# An antibody interface on an IclR-type helix-turn-helix domain

The surface this antibody covers combines a short stretch of helix, neighbouring strands and the loops that follow them. It belongs to the target, an HTH iclR-type domain-containing protein from Chloroflexota.

Target sequence: MGRKQDDRRLDEILAAILRQSEQKAGSIATQLGLDDKTIQRALVQLEDRGDLLFQDDKGRLSWFGQRK

Starting antibody Fv: VH: EVQLVQSGAEVKKPGSSVKVSCKASGGTFRNYAYSWVRQAPGQGLEWMGVIVPVFDTTNYAQKFQGRVTITADESTSTAYMELSSLRSEDTAVYYCARSRSPNEALKSWGQGTLVTVSS VL: NFMLTQPHSVSESPGKTVTISCTRSSGSIGTAPVQWYQQRPGSAPTTVIYEDSKRPSGVPDRFSGSIDSSSNSASLTISGLKTEDEADYYCQSLDVDTNYQVFGGGTKLTVL

A model of the two together, with the target as the first chain:
Amino acid sequence: MGRKQDDRRLDEILAAILRQSEQKAGSIATQLGLDDKTIQRALVQLEDRGDLLFQDDKGRLSWFGQRK
Amino acid sequence: EVQLVQSGAEVKKPGSSVKVSCKASGGTFRNYAYSWVRQAPGQGLEWMGVIVPVFDTTNYAQKFQGRVTITADESTSTAYMELSSLRSEDTAVYYCARSRSPNEALKSWGQGTLVTVSS
Amino acid sequence: NFMLTQPHSVSESPGKTVTISCTRSSGSIGTAPVQWYQQRPGSAPTTVIYEDSKRPSGVPDRFSGSIDSSSNSASLTISGLKTEDEADYYCQSLDVDTNYQVFGGGTKLTVL
């Protein structure tokens, strides 16, 4: 249950990144009702899962797909 | 604003290969996605593939798998597309285009490179 | 694995409004952002709409984009048509399963 629930939240965060380019982690957290620690933990979990994330020099997030 | 400057037009024989260059300026080269899109005379846009230098990843449209190779040289800020085993139907204008990620709009386009394949 | 279908051509008079459709064949149009490109004869494409409805800097506000889930389509709407709008228009979206960029077949807009 916890792993499936974690994947659902992570997928929701990816969908937000994909649909709303040029957003910072804090903006995505506010949109989803998450605090700062929760979003930062989720970004680490996404990278551990193989999601290729990039954060530019202005802090804006992009998803570059999954490592195969 | 970013500029993508492509190499000049080429005339090739069937069965040969062509390698087109795309020199990028503006931004940190490795942090963008570089796509190749072609357009045959009177036809629409056809995506060929993409390279993402920061992740050292490529993705090719199935139609071109095995014939196309997309590479990048970070030292010269240049992307390359090589298409082998050329046929007359490969006659097209070849564009490079840049996006922030492969999932986002192609906001900058090169001027295009006409490749003519004829005997 | 989907196609984006556009009308082959549309025409309308200067000052009027035209809408160009882009219908997704399978899966929801809302799965990934829709882009629109304008290509004038002899030129490279330029972006006129990104992320369904956003305009890049320098694109006039008479260009607008929208999504309709009931018809599974995107639309590019150009109001106050000018002769300079005569061009080919392409929609594009990402296939999130393959990460392929999928282009529509293109629409030739004639301003008569």

All structures here are generated by a model, and the effects on binding are predicted from them, not measured. The prefixes H: and L: mark the binder's heavy and light chains, and residues without a prefix belong to the target. Numbering runs sequentially along each chain, without an antibody scheme. Each candidate is built from and compared with the incumbent, the best design so far.

## The CDR-H2 and CDR-L2 loops

The first candidate changes H:Phe55 to Val in CDR-H2. Interaction with the target is predicted to be disfavoured, so the starting design stays. Neither version has a reliable placement on the target, and contacts cannot explain the result. Chemically, the edit exchanges a broad aromatic ring for a much smaller nonpolar group.

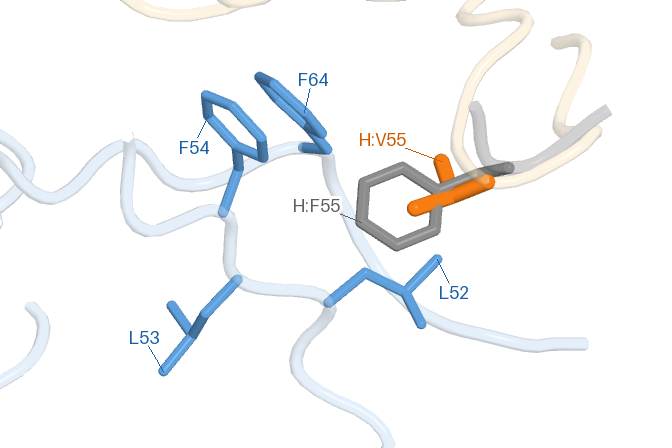
H:Phe55 to Val, with the old side chain in gray, the new one in orange, and target residues Leu52, Leu53, Phe54 and Phe64 in blue. Only one of the repeated predictions is pictured each time, with dashes for its possible hydrogen bonds; only those that persist from model to model count as bonds in the text.

With L:Ser53 to Asp in CDR-L2, predicted binding is roughly preserved, and the incumbent is kept. The edit adds a negative charge, but the binding arrangement remains too uncertain to assign either side chain a partner.

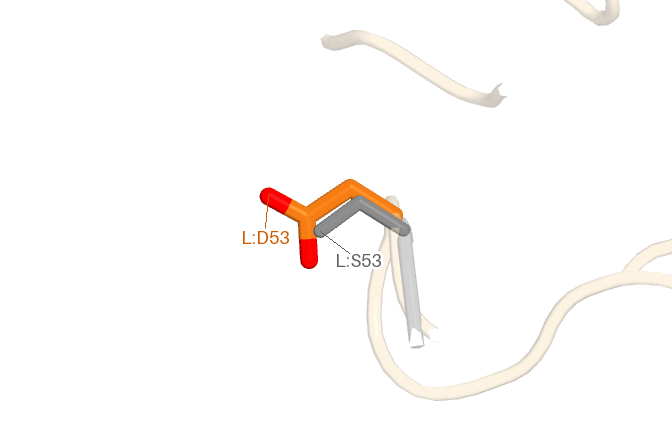
L:Ser53 to Asp, with no target residue near enough to be drawn.

## The light chain and the target's loops

Changing L:Asn99 to Glu in CDR-L3 is expected to give far tighter binding, and this candidate becomes the incumbent. The model now settles on a definite arrangement, in which L:Glu99 lies against Trp63 and Gly65 and hydrogen-bonds to the backbone of Gln66. Glutamate is one carbon longer than asparagine, which plausibly lets it cover the tryptophan while reaching the loop beyond.

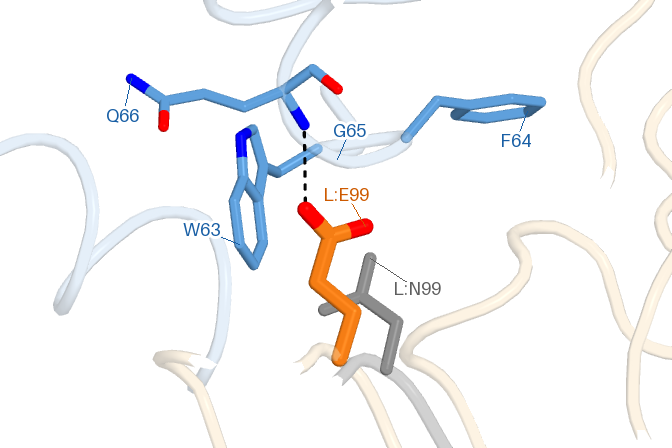
L:Asn99 to Glu, beside target residues Trp63, Phe64, Gly65 and Gln66.

The candidate with L:Glu51 to Gln in CDR-L2 is predicted to bind about as well as the incumbent, and is not adopted. Both side chains hydrogen-bond to Ser21. A serine hydroxyl can pair with an amide or a carboxylate, so the charge appears dispensable here.

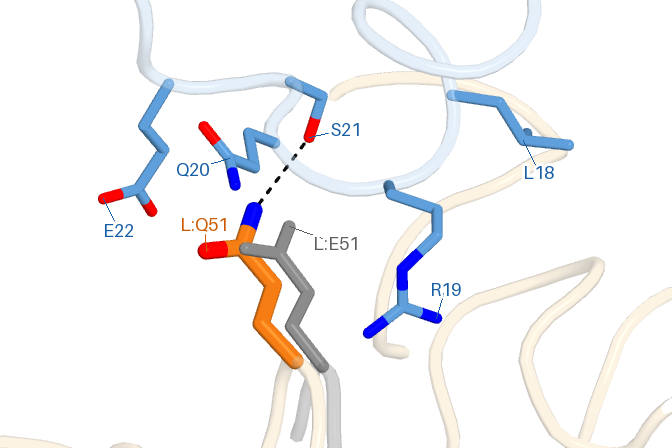
L:Glu51 to Gln, with the target segment from Leu18 to Glu22.

Next comes L:Glu99 to Tyr, flagged in the prediction as probably looser than the incumbent. Tyrosine touches Trp63 and Gln66 but gives up the Gly65 contact and the backbone hydrogen bond, suggesting that bulk cannot replace glutamate's fit. The heavy chain also adjusts, gaining contacts with Trp63 and Leu18 while losing polar links to Ser21, Glu22 and Ser62. Glutamate stays.

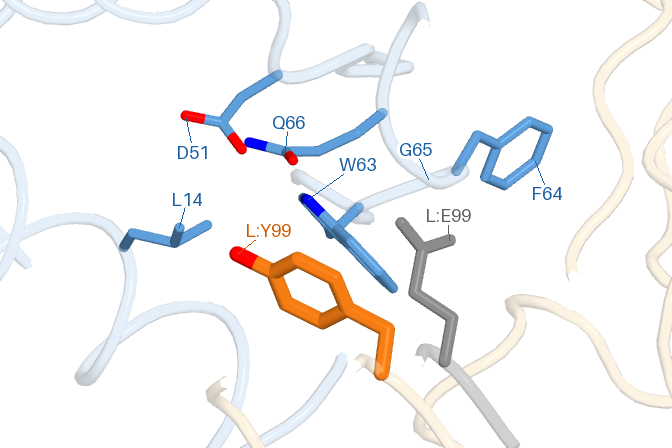
L:Glu99 to Tyr, among target residues including Trp63, Gly65 and Gln66.

For L:Glu99 to Asp, the computed effect is strongly affinity-reducing. The complex no longer has a dependable arrangement. Aspartate keeps the charge but is as short as the original asparagine, so reach probably matters for spanning Trp63, Gly65 and the Gln66 backbone.

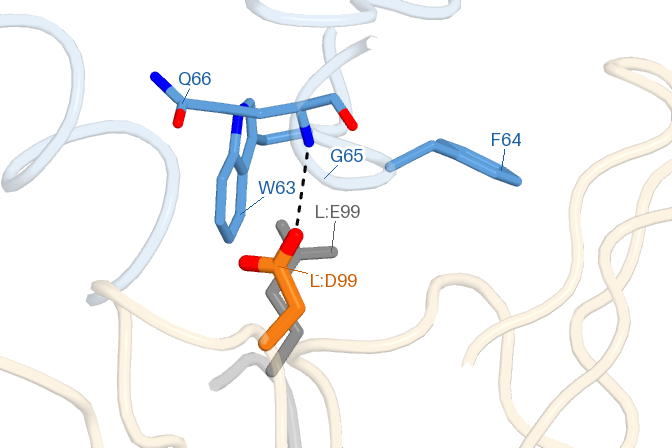
L:Glu99 to Asp, with the target segment from Trp63 to Gln66.

## The strand face and the helix

One candidate combines H:Phe55 to Leu in CDR-H2 with H:Ser101 to Glu in CDR-H3. Interaction is predicted to be heavily disfavoured. In the incumbent, H:Phe55 rests on Leu52 and Phe64, while H:Ser101 touches Phe64 and hydrogen-bonds to the Trp63 backbone. The candidate cannot be placed with confidence. Losing the ring or crowding a charge against the strand could each be responsible, and the pair does not separate them.

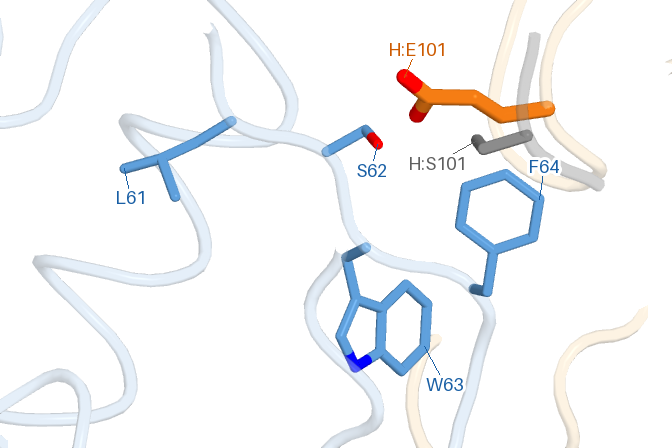
H:Ser101 to Glu, next to target residues Leu61, Ser62, Trp63 and Phe64.

Under L:Pro33 to Trp in CDR-L1, modelled binding is severely impaired. Proline sits against Leu18 on the helix, whereas tryptophan leaves the placement of the antibody unresolved. A likely reading is that the large indole does not fit where the compact proline ring does.

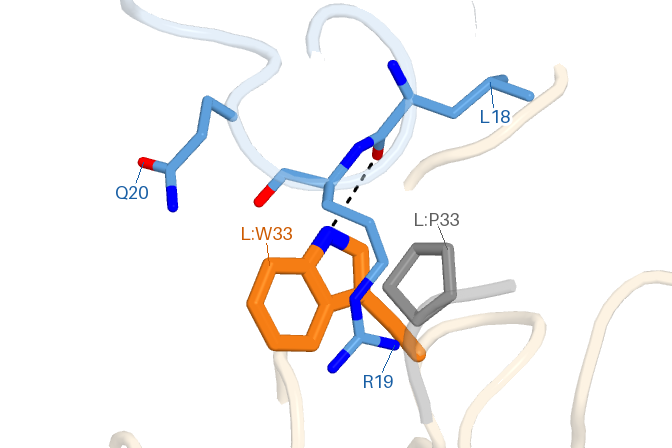
L:Pro33 to Trp, near target residues Leu18, Arg19 and Gln20.

The candidate carrying H:Thr57 to Tyr in CDR-H2 is expected to bind less tightly than the incumbent. Threonine only grazes Leu52. Tyrosine makes fuller contact, and the H:Phe55 backbone gains a hydrogen bond to Arg67. However, H:Arg100 loses its bond to the Ser21 backbone, and H:Lys107 its salt bridge with Glu22. The cause is unclear, but more local packing need not improve the whole interface.

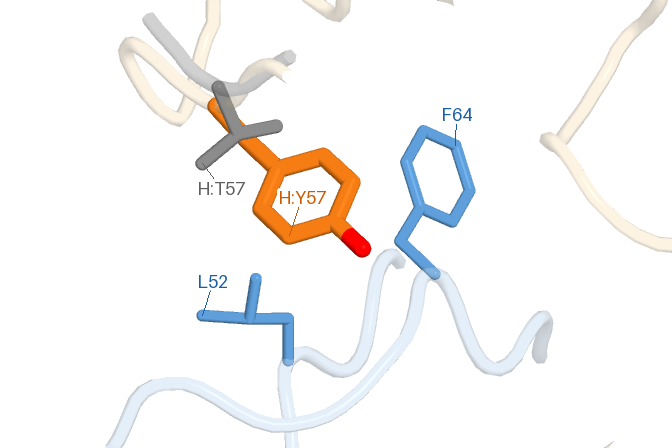
H:Thr57 to Tyr, with target residues Leu52 and Phe64.

With H:Asn103 to Glu in CDR-H3, the antibody is predicted to bind less avidly. Asparagine lies against Trp63 and hydrogen-bonds to its backbone, while glutamate yields no trustworthy arrangement. A carboxylate is costly to bury and cannot donate a hydrogen bond, either of which might matter here.

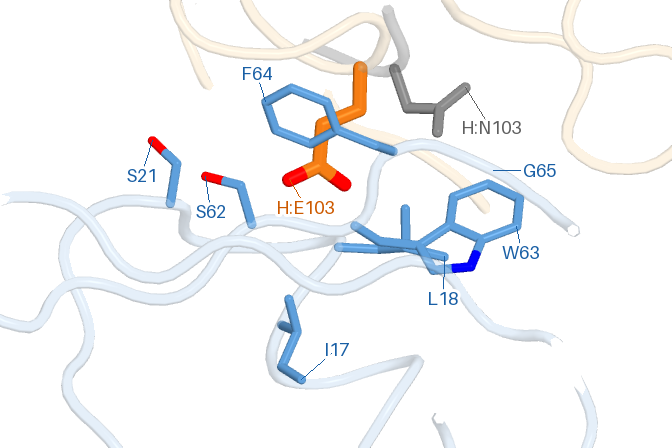
H:Asn103 to Glu, among target residues including Leu18, Ser21 and Trp63.

## Around Leu18 and Arg19

The prediction flags L:Asp52 to Phe in CDR-L2 as probably indistinguishable from the incumbent, which stays. A salt bridge with Arg19 gives way to packing against the same residue, and L:Pro33 also gains contact with it. Arginine can partner an aromatic ring as well as an acid, so the exchange may be an even one. The H:Arg100 bond to the Ser21 backbone and the H:Lys107 bridge to Glu22 disappear again, this time with no evident net cost.

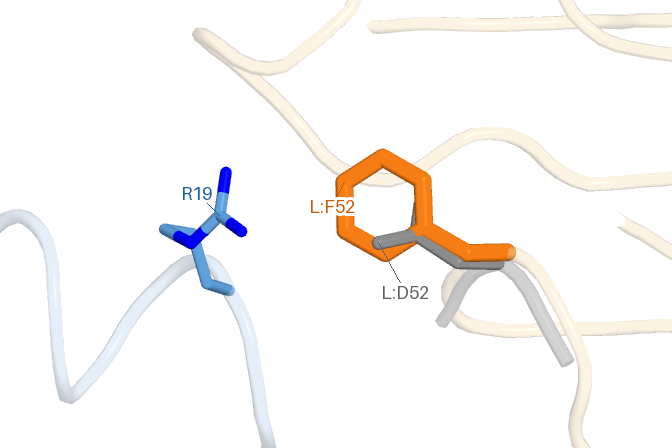
L:Asp52 to Phe, beside target residue Arg19.

The edit L:Ala32 to Ile in CDR-L1 is computed to be affinity-enhancing, and it is carried forward. Alanine's backbone hydrogen bond to Arg19 is replaced by side-chain packing against Leu18. L:Pro33 now also meets Arg19, and H:Asn103 hydrogen-bonds to the Leu18 backbone. Better coverage of the helix seems to outweigh the loss of those same H:Arg100 and H:Lys107 links.

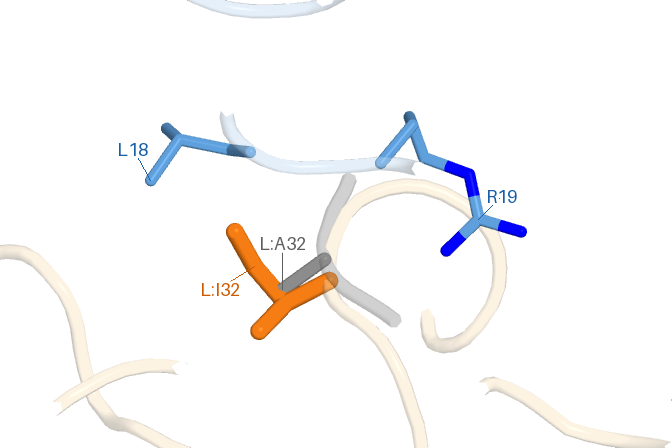
L:Ala32 to Ile, with target residues Leu18 and Arg19.

Under the neighbouring edit, L:Pro33 to Thr, interaction is predicted to be disfavoured. Proline touches both Leu18 and Arg19, but threonine retains only Arg19, and L:Leu94 loses contact with Trp63. Together with the tryptophan result, this suggests that proline's compact shape, and perhaps its restraint of the loop, suits the helix.

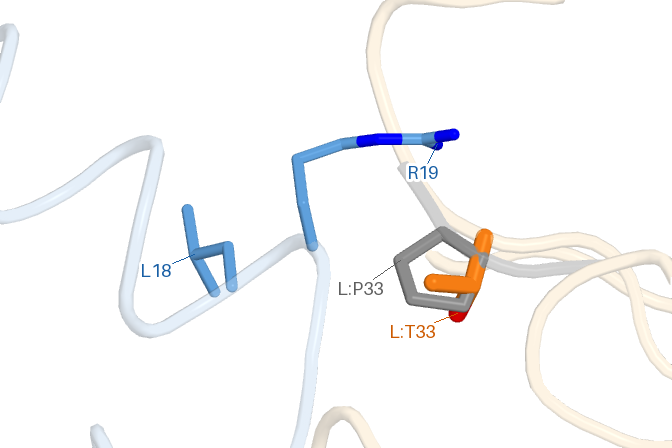
L:Pro33 to Thr, with target residues Leu18 and Arg19.

## Around Trp63 and Phe64

The next candidate pairs H:Val52 to Thr in CDR-H2 with H:Asn103 to Pro in CDR-H3. Predicted binding is improved, and both edits enter the incumbent. Threonine contacts Phe64, as the similarly shaped valine does. Proline gives up asparagine's hydrogen bond to the Leu18 backbone but nestles against both Leu18 and Trp63. That nonpolar bridge is a plausible explanation, although neither edit is tested alone and the credit belongs to the pair.

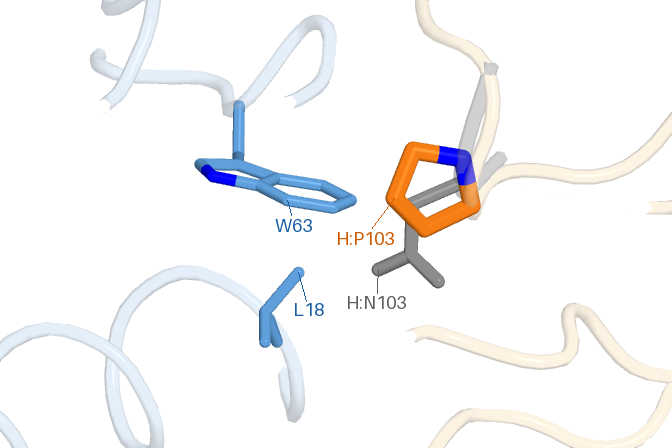
H:Asn103 to Pro, with target residues Leu18 and Trp63.

On this new background, L:Glu99 to Asp is expected to give far weaker binding. The incumbent's glutamate now has a salt bridge with Lys68 in addition to its contacts with Trp63, Gly65 and the Gln66 backbone. Aspartate keeps only Trp63, and a new hydrogen bond from the L:Gly30 backbone to Arg19 does not compensate. This strengthens the inference that the acid needs its full length.

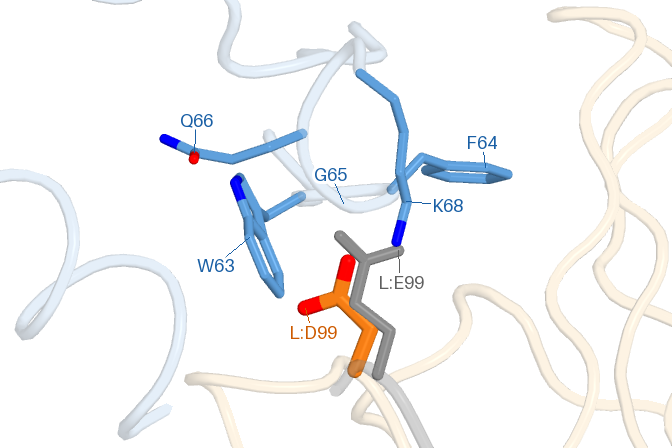
L:Glu99 to Asp, with target residues Trp63 to Gln66 and Lys68.

The candidate with H:Phe55 to Gln is predicted to bind less avidly than the incumbent. Phenylalanine at this stage touches Leu52, Phe54 and Phe64, a hydrophobic cluster on the strands. Glutamine keeps Leu52 and Phe64 but misses Phe54, and its polar amide is probably a poorer match for such a surface.

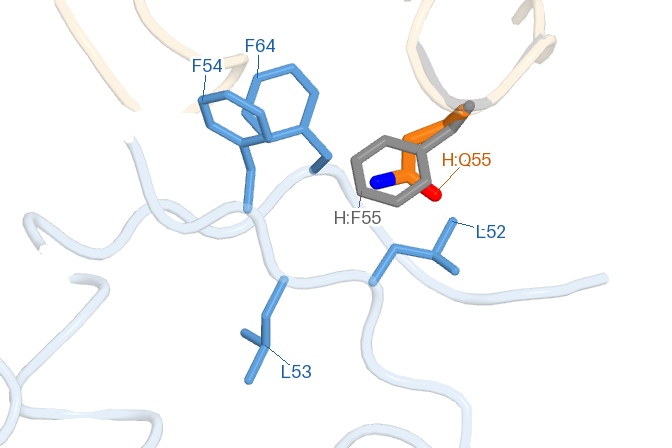
H:Phe55 to Gln, near target residues Leu52, Leu53, Phe54 and Phe64.

Applied to the present incumbent, H:Phe55 to Val is flagged by the model as probably looser. Valine also holds Leu52 and Phe64 while losing Phe54. Since valine is nonpolar, hydrophobicity alone appears insufficient, and the breadth of the ring may be what spans the cluster.

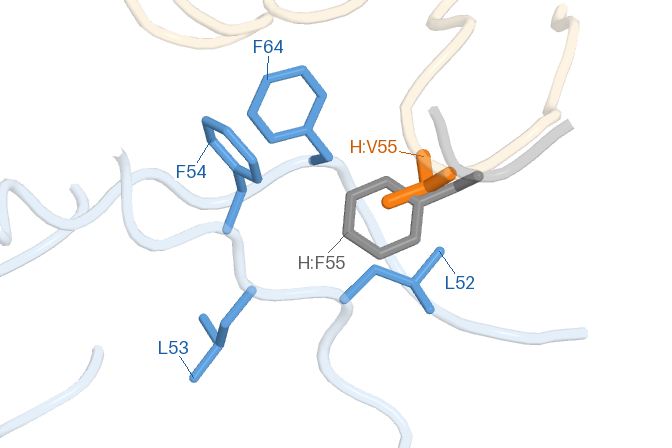
H:Phe55 to Val, near target residues Leu52, Leu53, Phe54 and Phe64.

## The loop at Ser21 and Glu22

For H:Arg100 to Ser in CDR-H3, the computed effect is about affinity-neutral, and arginine is retained. Arginine hydrogen-bonds to Ser21 and lies against Glu22 in a salt bridge, whereas serine only brushes these residues and Phe64. H:Ser101 and H:Glu104 form hydrogen bonds to Ser21 as L:Glu51 loses its own, and L:Pro33 slips off Leu18. This polar loop seems able to exchange partners at little cost.

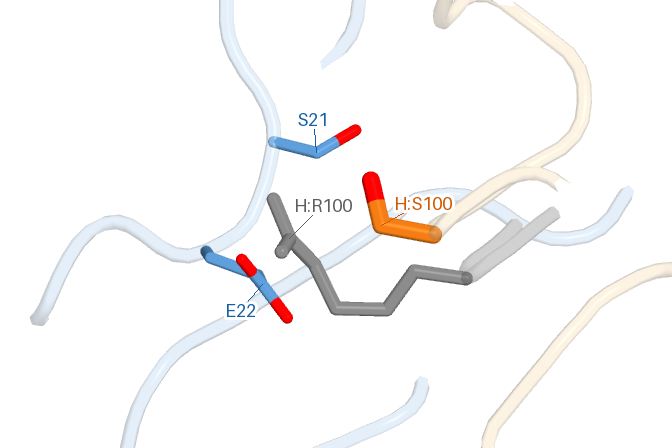
H:Arg100 to Ser, beside target residues Ser21 and Glu22.

## The interface as a whole

The best design overall carries L:Asn99 to Glu, L:Ala32 to Ile, H:Val52 to Thr and H:Asn103 to Pro. It is predicted to bind far better than the start, and its interface is modelled with confidence.

Final sequence: VH: EVQLVQSGAEVKKPGSSVKVSCKASGGTFRNYAYSWVRQAPGQGLEWMGVITPVFDTTNYAQKFQGRVTITADESTSTAYMELSSLRSEDTAVYYCARSRSPPEALKSWGQGTLVTVSS VL: NFMLTQPHSVSESPGKTVTISCTRSSGSIGTIPVQWYQQRPGSAPTTVIYEDSKRPSGVPDRFSGSIDSSSNSASLTISGLKTEDEADYYCQSLDVDTEYQVFGGGTKLTVL

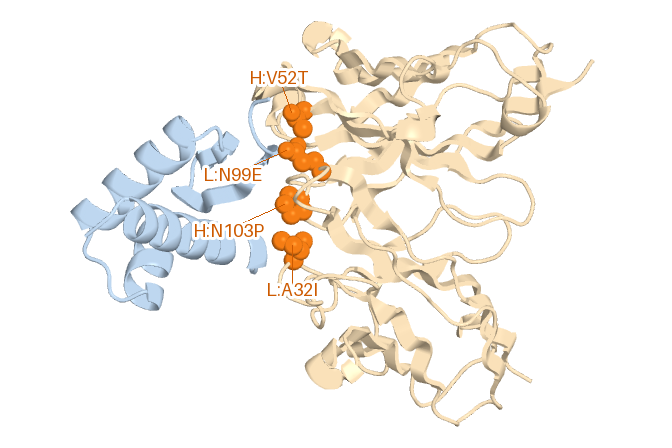
The whole final complex, with the target in pale blue, the binder in pale orange, and side chains that differ from the start as orange spheres.

The predictions favour a binder that covers the target's exposed hydrophobic residues and reaches the loop after Trp63. The clearest preference is for L:Glu99, an acid long enough to lie along Trp63 and Gly65 while engaging the Gln66 backbone and Lys68. On the strands, they favour the aromatic H:Phe55 across Leu52, Phe54 and Phe64. At Leu18, they favour nonpolar packing by L:Ile32 and the compact L:Pro33. H:Pro103 links Leu18 with Trp63, though it is supported only in combination with H:Thr52.

The polar contacts of L:Glu51, L:Asp52 and H:Arg100 look more negotiable, since each tolerates the replacement tried. The predictions argue against shortening L:Glu99 or swapping it for tyrosine, removing the ring of H:Phe55, and putting a bulky or polar residue in place of L:Pro33. They also disfavour glutamate at H:103 and tyrosine at H:57.